Researcher: The target is the ubiquitin-like domain-containing protein from Coccomyxa.
Target sequence: MQASEDAGNKWVYVKVKRKKSTFFLHIDLTETILEVKAKLQDLIQKDPKEMKLFREGAELQDSLTLADSKVENGDTLALTFALLDEPNSFEEIDITPHDGVGEE
Starting binder, a nanobody: QVQLVESGGGLVQAGGSLRLSCAASGAISSLYAMTWFRQAPGKEREFVAAVFLRGDYTTYLPSVKGRFTISRDNAKNTVYLQMSSLKPEDTAVYYCGGATSDVFDENSDNHYWGQGTQVTVSS

Computed backbone of the complex, before any changes:
């Protein structure tokens, strides 16, 4: 049988940035945003509910997959944390992907 | 412990081709994926391509897709990056990487880096 075996994994590399921190995820596009936060939790030591992820300024929803969220290979996602003294408030996005700001 | 050694960089005219190699040695059975990243002066390190060692899946930065091809030779524990239709904006130091985890930062112990090889594309 000639199988249509292109239903293989949809693994991508995604960069996640917050301020000066840069994280890389090597991840299947069928995983959910919550699962992405869980992987980041292992590295960052923060609860996923204290995280928000953004693509092109739009917040990504925990129950959606990376594919549903239109994440592509090489994308940069923004990460923000909950504010320490305002538990329902989050940081503003602070990343500068691909910019060498500070030259001149 | 994994060692990664890149080679094949150099100076090439725009439109030209180069083939980079990355030889892996040491505890290579721990690797999940082998990767290529690049870094131009004054810029952040940028993902270029990866091959996932389970299932041989490959993935590419969109701007190089169709121009660059990552491949592996399991007998030699070597990964290649065939670069074609090179542009001046491809000028960078190219780093081979080896990941043992599906999440890492650039300075963590769960990702190994080679020394880098310079690619310069002249116009």
């Amino acid at each position: 049988m000639q199988a249509s075996e292109d239903a293989g994994n949809k693994w991508v590399y995604v960069k996640v940035k917050r301020k000066k921190s840069t994280f890389f995820l090597h991840i299947d596009l069928t995983e959910t945003i919550l699962e992405v936060k869980a992987k980041l939790q292992d590295l960052i030591q923060k609860d996923p509910k204290e995280m928000k992820l953004f693509r092109e300024g739009a917040e990504l929803q925990d129950s959606l997959t990376l594919a549903d969220s239109k994440v592509e290979n090489g994308d940069t996602l923004a990460l923000t944390f909950a504010l320490l003294d305002e538990p329902n408030s989050f940081e503003e996005i602070d990343i500068t992907p691909h910019d060498g700001v500070g030259e001149e | 412990q994994v060692q990664l050694v890149e080679s094949g960089g150099g100076l090439v005219q725009a439109g030209g081709s180069l083939r980079l190699s990355c030889a892996a040695s040491g505890a290579i059975s721990s690797l999940y994926a082998m990767t290529w990243f690049r870094q131009a002066p004054g810029k952040e390190r940028e993902f270029v391509a990866a091959v996932f060692l389970r299932g041989d899946y490959t993935t590419y930065l969109p701007s190089v897709k169709g121009r660059f091809t990552i491949s592996r030779d399991n007998a030699k524990n070597t990964v290649y990056l065939q670069m074609s239709s090179l542009k001046p904006e491809d000028t960078a130091v190219y780093y081979c990487g080896g990941a043992t985890s599906d999440v890492f930062d650039e300075n963590s112990d769960n990702h190994y880096w080679g020394q880098g090889t310079q690619v310069t594309v002249s116009s």
Everything discussed here, structures and outcomes alike, is computed; no assay has tested any of it.

Is it true, as my colleague thinks, that the variant with D to W at position 102 and F to L at position 104 is predicted to bind the target more poorly than the incumbent, here the starting design?

Modeller: Yes, your colleague's view matches the prediction: it ranks worse, and the incumbent stays. Positions count straight along the chain shown, and both of these lie in the binder's third CDR loop. In the incumbent, D102 pairs backbone to backbone with the target's H26 and forms a salt bridge with the target's K39. F104 pairs the same way with the target's F24 and rests against its ring. The variant gives no pose reliable enough to read. One likely factor is that tryptophan has no charge to offer K39, but the two mutations came together, so neither can be blamed alone.

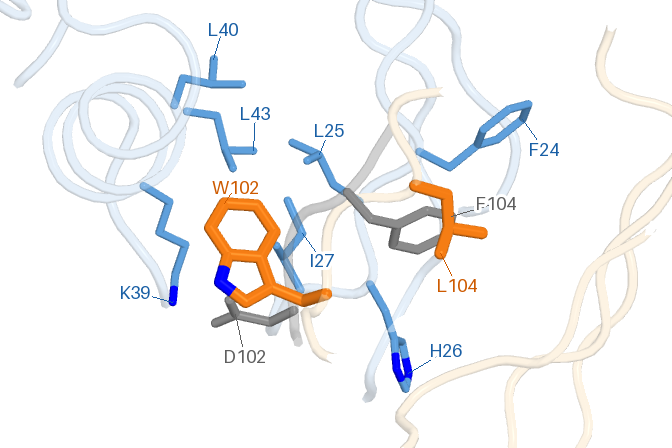
Binder mutations D102W and F104L, with the old side chains in gray, the new ones in orange and target residues, including F24, H26 and K39, in blue. Throughout, dashed lines are the polar contacts of just the one model drawn; the description keeps to bonds found in a majority of the models.

Researcher: What happens to predicted binding if we go with Y to S at position 57 and D to L at position 105?

Modeller: Nothing much; it is predicted to be roughly unchanged, so the incumbent stays. Y57, in the second CDR loop, lies against the target's W11 and its side chain hydrogen-bonds to W11's backbone. S57 only grazes the target's G8. In the third loop, D105 touches the target's F23, while L105 reaches both S21 and F23. The pose shifts too: the binder's T59 now meets W11, P62 meets N73 and E106 pairs with T22, while F52 loses Y13. The new contacts may offset the lost ones.

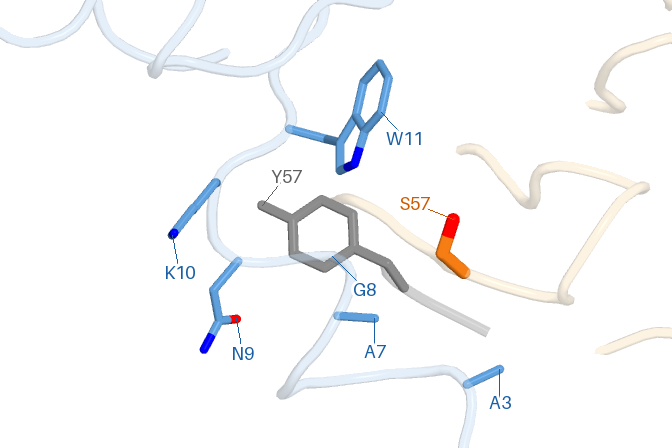
Binder mutation Y57S, beside target residues G8 and W11.

Researcher: Is predicted binding lost with T to V at position 59 and D to W at position 105?

Modeller: Yes, it is predicted to decline, and the incumbent stays. T59, in the second loop, has only a slight contact with the target's Y13, and D105 sits against the target's F23. The variant's pose is too uncertain to show what replaces them. Those old contacts are modest, and they don't explain the drop.

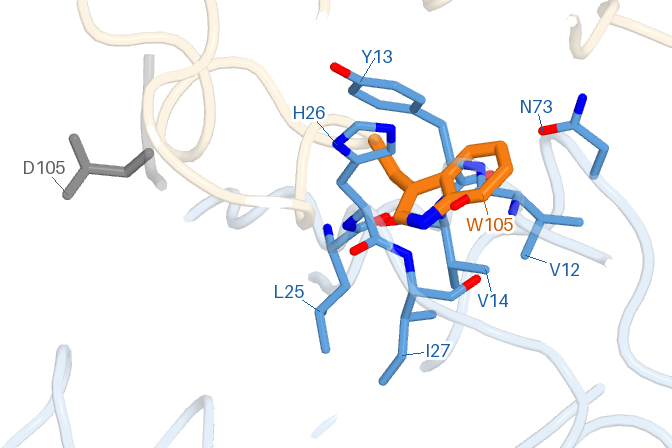
Binder mutation D105W, laid onto the earlier design's pose, near target residues Y13, L25 and H26.

Researcher: Determine whether predicted binding rises after T to R at position 59, D to S at position 102 and D to E at position 105.

Modeller: No, it is predicted to fall, so the incumbent carries on. The model again settles on no dependable placement. What is at stake is clearest at D102, with its salt bridge to the target's K39: serine is uncharged and cannot make one, which probably hurts. R59 puts a large, charged side chain where a small one brushed Y13, and E105 keeps the negative charge near F23. The round cannot separate the three.

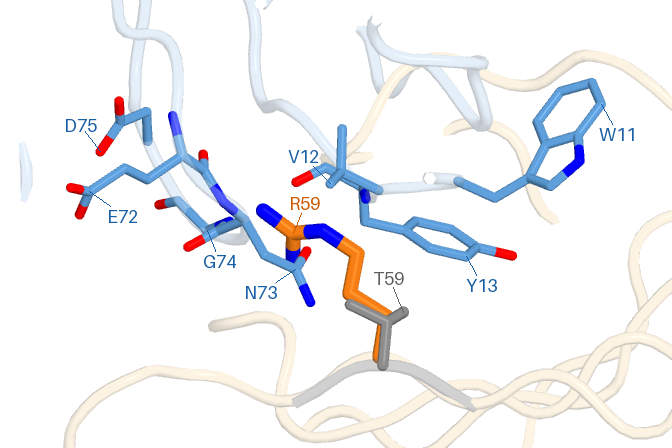
Binder mutation T59R, laid onto the earlier design's pose, near target residues W11, Y13 and N73.

Researcher: Should I expect Y to S at position 32 and F to M at position 52 to leave predicted binding to the target intact, or change it?

Modeller: Leave it intact: the variant is predicted to rank about level, and the incumbent is kept. Y32, in the first CDR loop, has no lasting contact with the target, and neither does S32. In the second loop, F52 lies against the target's Y13 and H26, while M52 keeps only H26. The side chain of T59 gains a hydrogen bond to W11's backbone. Methionine is still nonpolar, which may be why so little changes.

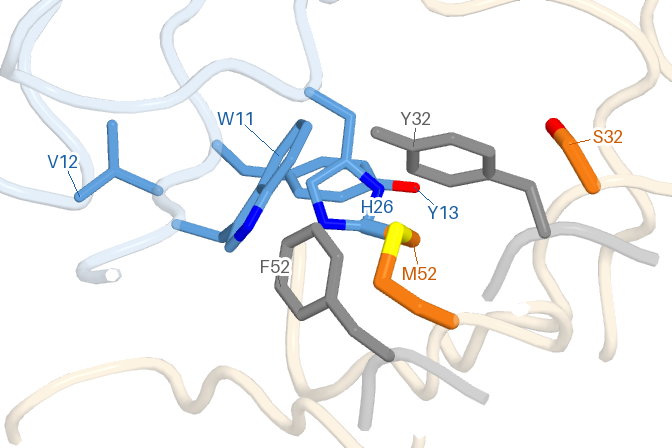
Binder mutations Y32S and F52M, beside target residues W11, Y13 and H26.

Researcher: Is it true, as my colleague thinks, that A to E at position 33 with D to G at position 102 is predicted to bind more poorly than the incumbent?

Modeller: Yes, the prediction agrees: it ranks worse, and the incumbent holds. A33, in the first loop, has no steady contact with the target, whereas D102 has its backbone pairing with H26 and its salt bridge with K39. The variant has no trustworthy pose. Glycine has no side chain to meet K39, a plausible part of the loss, though E33 may contribute as well.

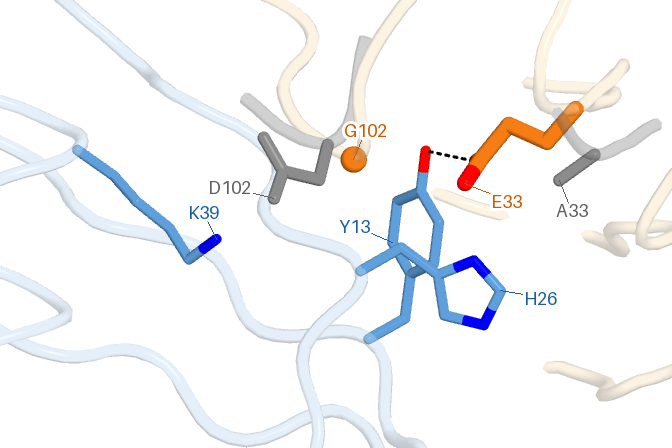
Binder mutations A33E and D102G, near target residues Y13, H26 and K39.

Researcher: What happens to predicted binding if we go with F to K at position 52, D to E at position 102 and D to R at position 105?

Modeller: It improves by a large margin in the predictions, and this variant becomes the incumbent. K52 leaves Y13 and H26 and lies along the target's W11. E102 keeps the backbone pairing with H26 and the salt bridge with K39, and also packs against K39, despite sitting near the target's like-charged E31. R105 stays on F23, and its side chain adds a hydrogen bond to the backbone of the target's L43, a bond that likely helps. The pose shifts as well, so Y32 now hydrogen-bonds to W11 and to H26's backbone, and A33 touches W11. Credit belongs to the set of three.

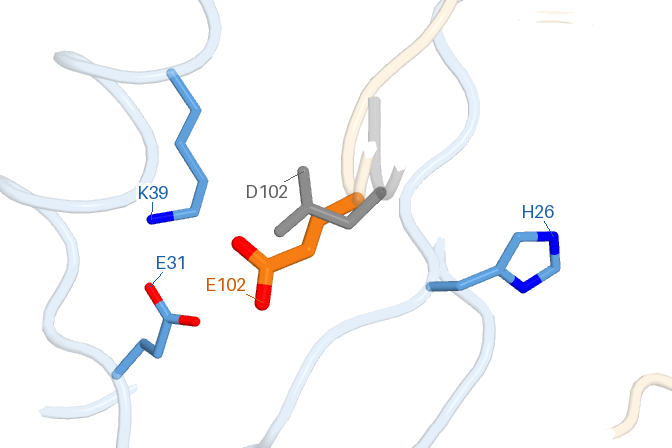
Binder mutation D102E, beside target residues H26, E31 and K39.

Researcher: Is predicted binding lost with Y to N at position 32, A to L at position 50 and E to D at position 102?

Modeller: Yes, it is predicted to decline, and the incumbent stays. N32 has no steady contact, where Y32 had two hydrogen bonds and packing on W11. In the second loop, L50 turns from W11 to Y13 and H26. D102 keeps the backbone pairing but loses the salt bridge with K39, perhaps because it is the shorter acid and falls short in this pose. The binder's A33, T35 and F47 each lose a contact too, so the cause is shared or unclear.

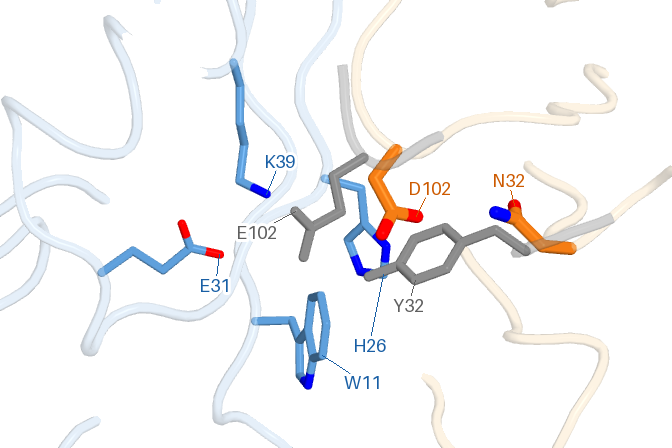
Binder mutations Y32N and E102D, beside target residues W11, H26, E31 and K39.

Researcher: Determine whether predicted binding rises after A to P at position 50 and T to A at position 59.

Modeller: No, the prediction is a fall, and the incumbent remains. P50 still rests on the target's W11, as A50 did. T59 packs on W11 and V12 and hydrogen-bonds to N73; A59 barely reaches W11 and N73. Alanine has no hydroxyl, so that bond cannot form, a likely contributor. In the shifted pose Y32 swaps its hydrogen bonds for packing on H26, T35 loses H26, and R45's backbone gains a hydrogen bond to K15.

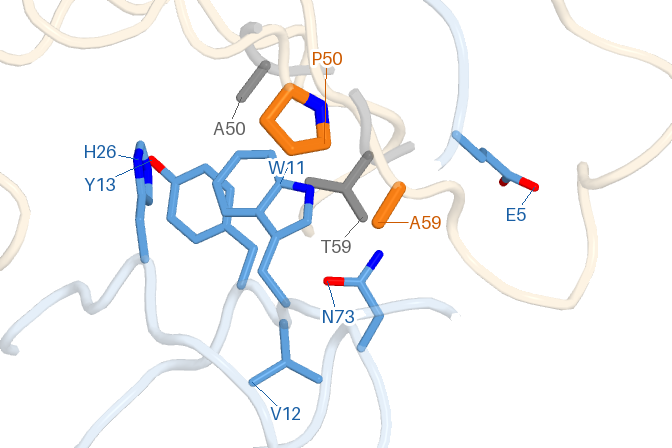
Binder mutations A50P and T59A, near target residues W11, V12 and N73.

Researcher: Should I expect Y to R at position 32 and A to P at position 50 to leave predicted binding intact, or change it?

Modeller: Change it, much for the worse in the predictions; the incumbent stays. R32 finds no steady partner on the target, so Y32's contacts with W11 and H26 disappear. P50 now only skims W11 and N73. As the pose shifts, T35 and F47 come away from H26, and T59 packs on N73 instead of hydrogen-bonding to it. The broad loss of contact probably explains the size of the drop, but not which mutation starts it.

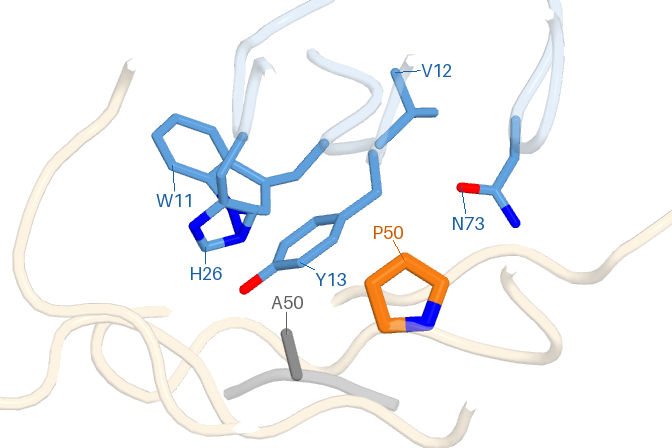
Binder mutation A50P, near target residues W11, H26 and N73.

Researcher: Is it true, as my colleague thinks, that Y to F at position 32, T to K at position 35 and R to K at position 105 together are predicted to bind more poorly than the incumbent?

Modeller: Yes, that is the prediction, and the incumbent is unchanged. F32 still packs on the target's W11 but makes neither of Y32's hydrogen bonds. K35, in the first loop, stays against H26 as T35 did. K105 keeps F23 but loses the hydrogen bond to L43's backbone; lysine has fewer groups to bond with than arginine, which may matter here. T59 also loses its bond to N73, and F104 its touch on H26.

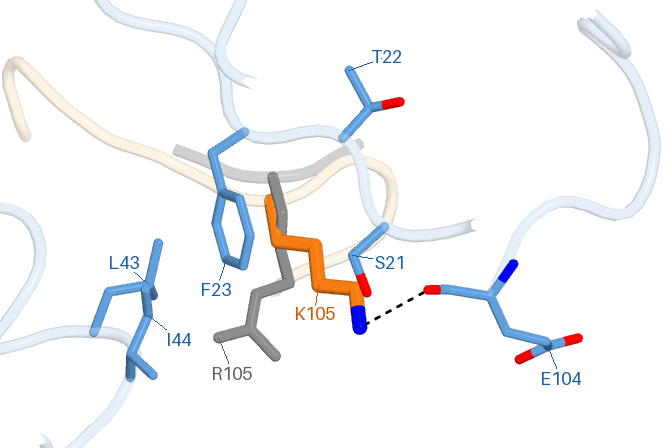
Binder mutation R105K, beside target residues F23 and L43.

Researcher: What happens to predicted binding if we go with Y to P at position 32 and A to M at position 33?

Modeller: It gets weaker, by the model's reckoning, and the incumbent stays. P32 has no steady contact with the target. M33 moves from W11 to H26. P62 gains N73, but T35 loses H26, T59 loses V12 and E102 no longer packs on K39. Methionine is much bulkier than alanine and may crowd its neighbours, though P32 could equally be responsible.

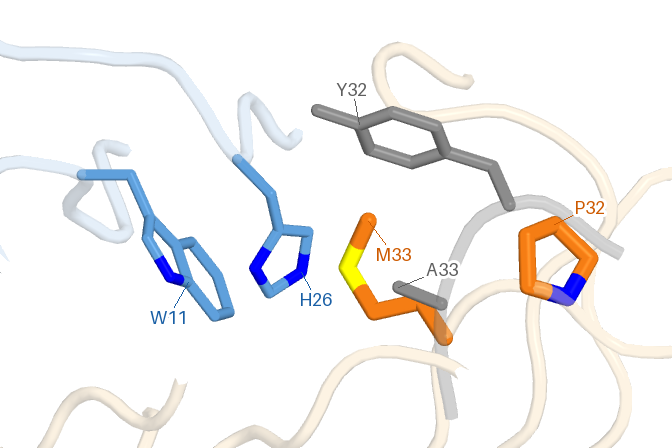
Binder mutations Y32P and A33M, beside target residues W11 and H26.

Researcher: Is predicted binding lost with Y to I at position 32 and T to Y at position 58?

Modeller: No, it is predicted to be gained, and this variant becomes the incumbent. The contacts don't explain why. I32 has no steady contact, so Y32's hydrogen bonds and packing are gone, and Y58, in the second loop, has none either, where T58 grazed G8 and W11. Around them, A33 adds H26 and F47 trades H26 for N73, while T35 loses H26 and Y57 loses its packing on W11. Evidently Y32's hydrogen bonds are not essential to a good prediction.

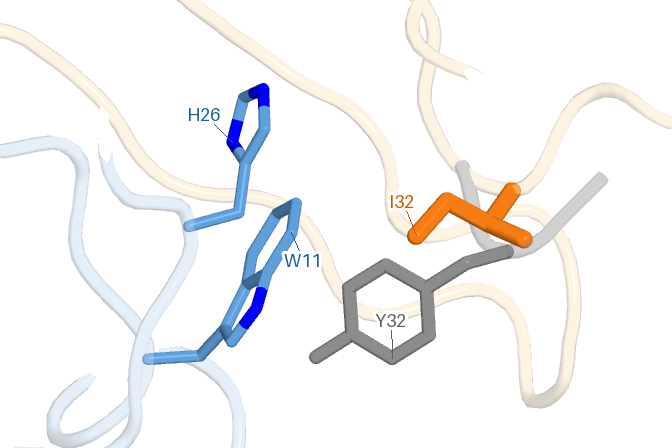
Binder mutation Y32I, beside target residues W11 and H26.

Researcher: Determine whether predicted binding rises after A to N at position 33 and E to R at position 106.

Modeller: No, it is predicted to fall a long way, and the incumbent stays. A33 sits against the target's W11 and H26. E106, in the third loop, pairs backbone to backbone with T22 and packs on T22 and F24. No reliable pose emerges for the variant. N33 brings a polar group to a spot where a small nonpolar one fits, and R106 reverses a charge; either might be the trouble.

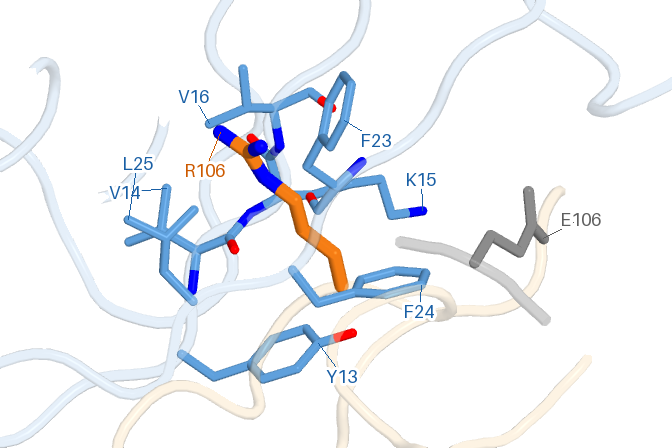
Binder mutation E106R, laid onto the earlier design's pose, near target residues F23 and F24.

Researcher: Should I expect A to E at position 33, K to F at position 52 and E to D at position 102 to leave predicted binding intact, or change it?

Modeller: Change it, and far for the worse as predicted, so the incumbent stays. Some contacts look good: E33 hydrogen-bonds to the target's H26, and F52 packs on W11 and H26. But D102 keeps only its backbone pairing, without the salt bridge to K39, and the shifted pose costs A50 its packing on W11 and R105 its bond to L43's backbone. Losing that charge pairing probably hurts, though the three mutations can't be separated.

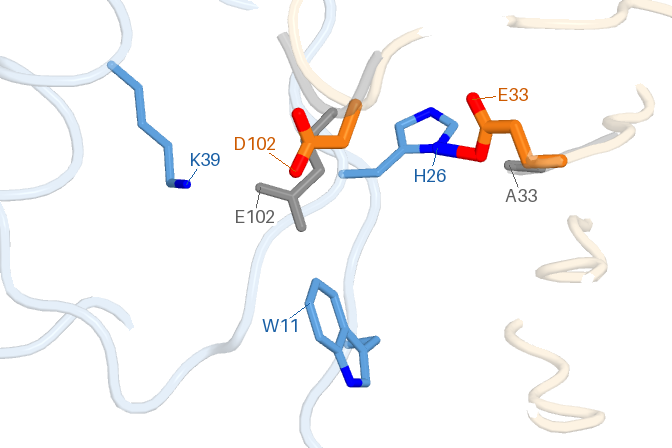
Binder mutations A33E and E102D, beside target residues W11, H26 and K39.

Researcher: Is it true, as my colleague thinks, that Y to I at position 57 with S to V at position 101 is predicted to bind more poorly than the incumbent?

Modeller: No, it is predicted to bind more strongly, and it becomes the incumbent. Y57 had only a faint contact with the target's W11, while I57 packs on it. V101, in the third loop, grazes H26 just as S101 did. P62 also gains N73. Isoleucine's nonpolar side chain plausibly suits W11's large ring, though V101 isn't ruled out as a contributor.

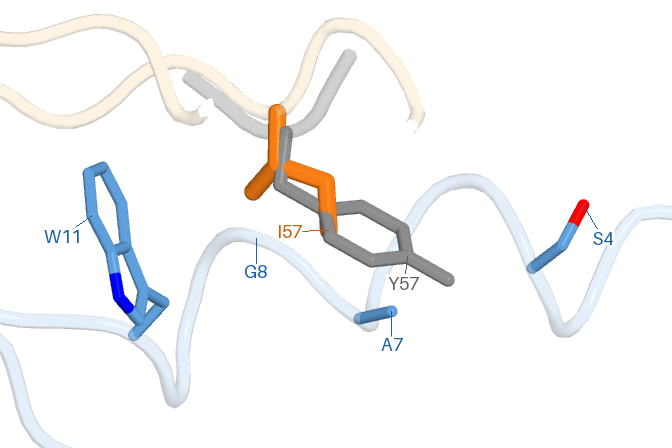
Binder mutation Y57I, beside target residues G8 and W11.

Researcher: Which design stands as the best overall, and how does it differ from the start?

Modeller: This last incumbent, predicted to be far better than the start. It carries Y32I, F52K, Y57I, T58Y, S101V, D102E and D105R, and its modelled interface is confident.
Best design: QVQLVESGGGLVQAGGSLRLSCAASGAISSLIAMTWFRQAPGKEREFVAAVKLRGDIYTYLPSVKGRFTISRDNAKNTVYLQMSSLKPEDTAVYYCGGATVEVFRENSDNHYWGQGTQVTVSS

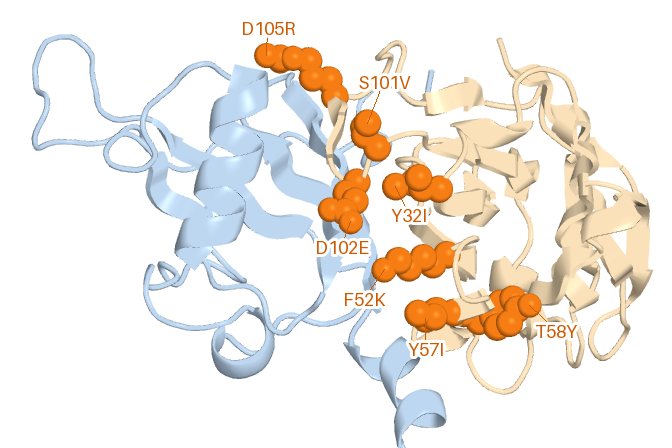
The whole complex, with the target in pale blue, the binder in pale orange and the side chains that differ from the start as orange spheres.

Researcher: So what does this target want from a binder?

Modeller: The predictions favor matching three areas. Every round combined mutations, so these lessons are leanings rather than proofs.

Around the target's W11, they favor a small residue at 33 and 50, where alanine sits: E, N and M at 33, and L and P at 50, all appear only in losing sets. They favor lysine at 52, isoleucine at 57 and threonine at 59, which also hydrogen-bonds to N73; V, R and A at 59 all came in losing sets.

Along the target strand from T22 to H26, the third loop pairs through its backbone. Keep F104 on F24 and E106 by T22. At 102, choose an acid for K39, preferably glutamate; W, S and G all came in losing sets, and so did a return to aspartate. At 105, arginine looks best, touching F23 and bonding to L43's backbone.

The framework helps too: E44 forms salt bridges with the target's K15 and K17, while F37 and F47 pack on Y13. None of these was varied, so keeping them is the cautious choice.

Position 32 stays a puzzle. Isoleucine came with a gain, while N, R, F and P came with losses, and the contacts don't say why. Above all, avoid giving up the charge at 102 or crowding 33 and 50.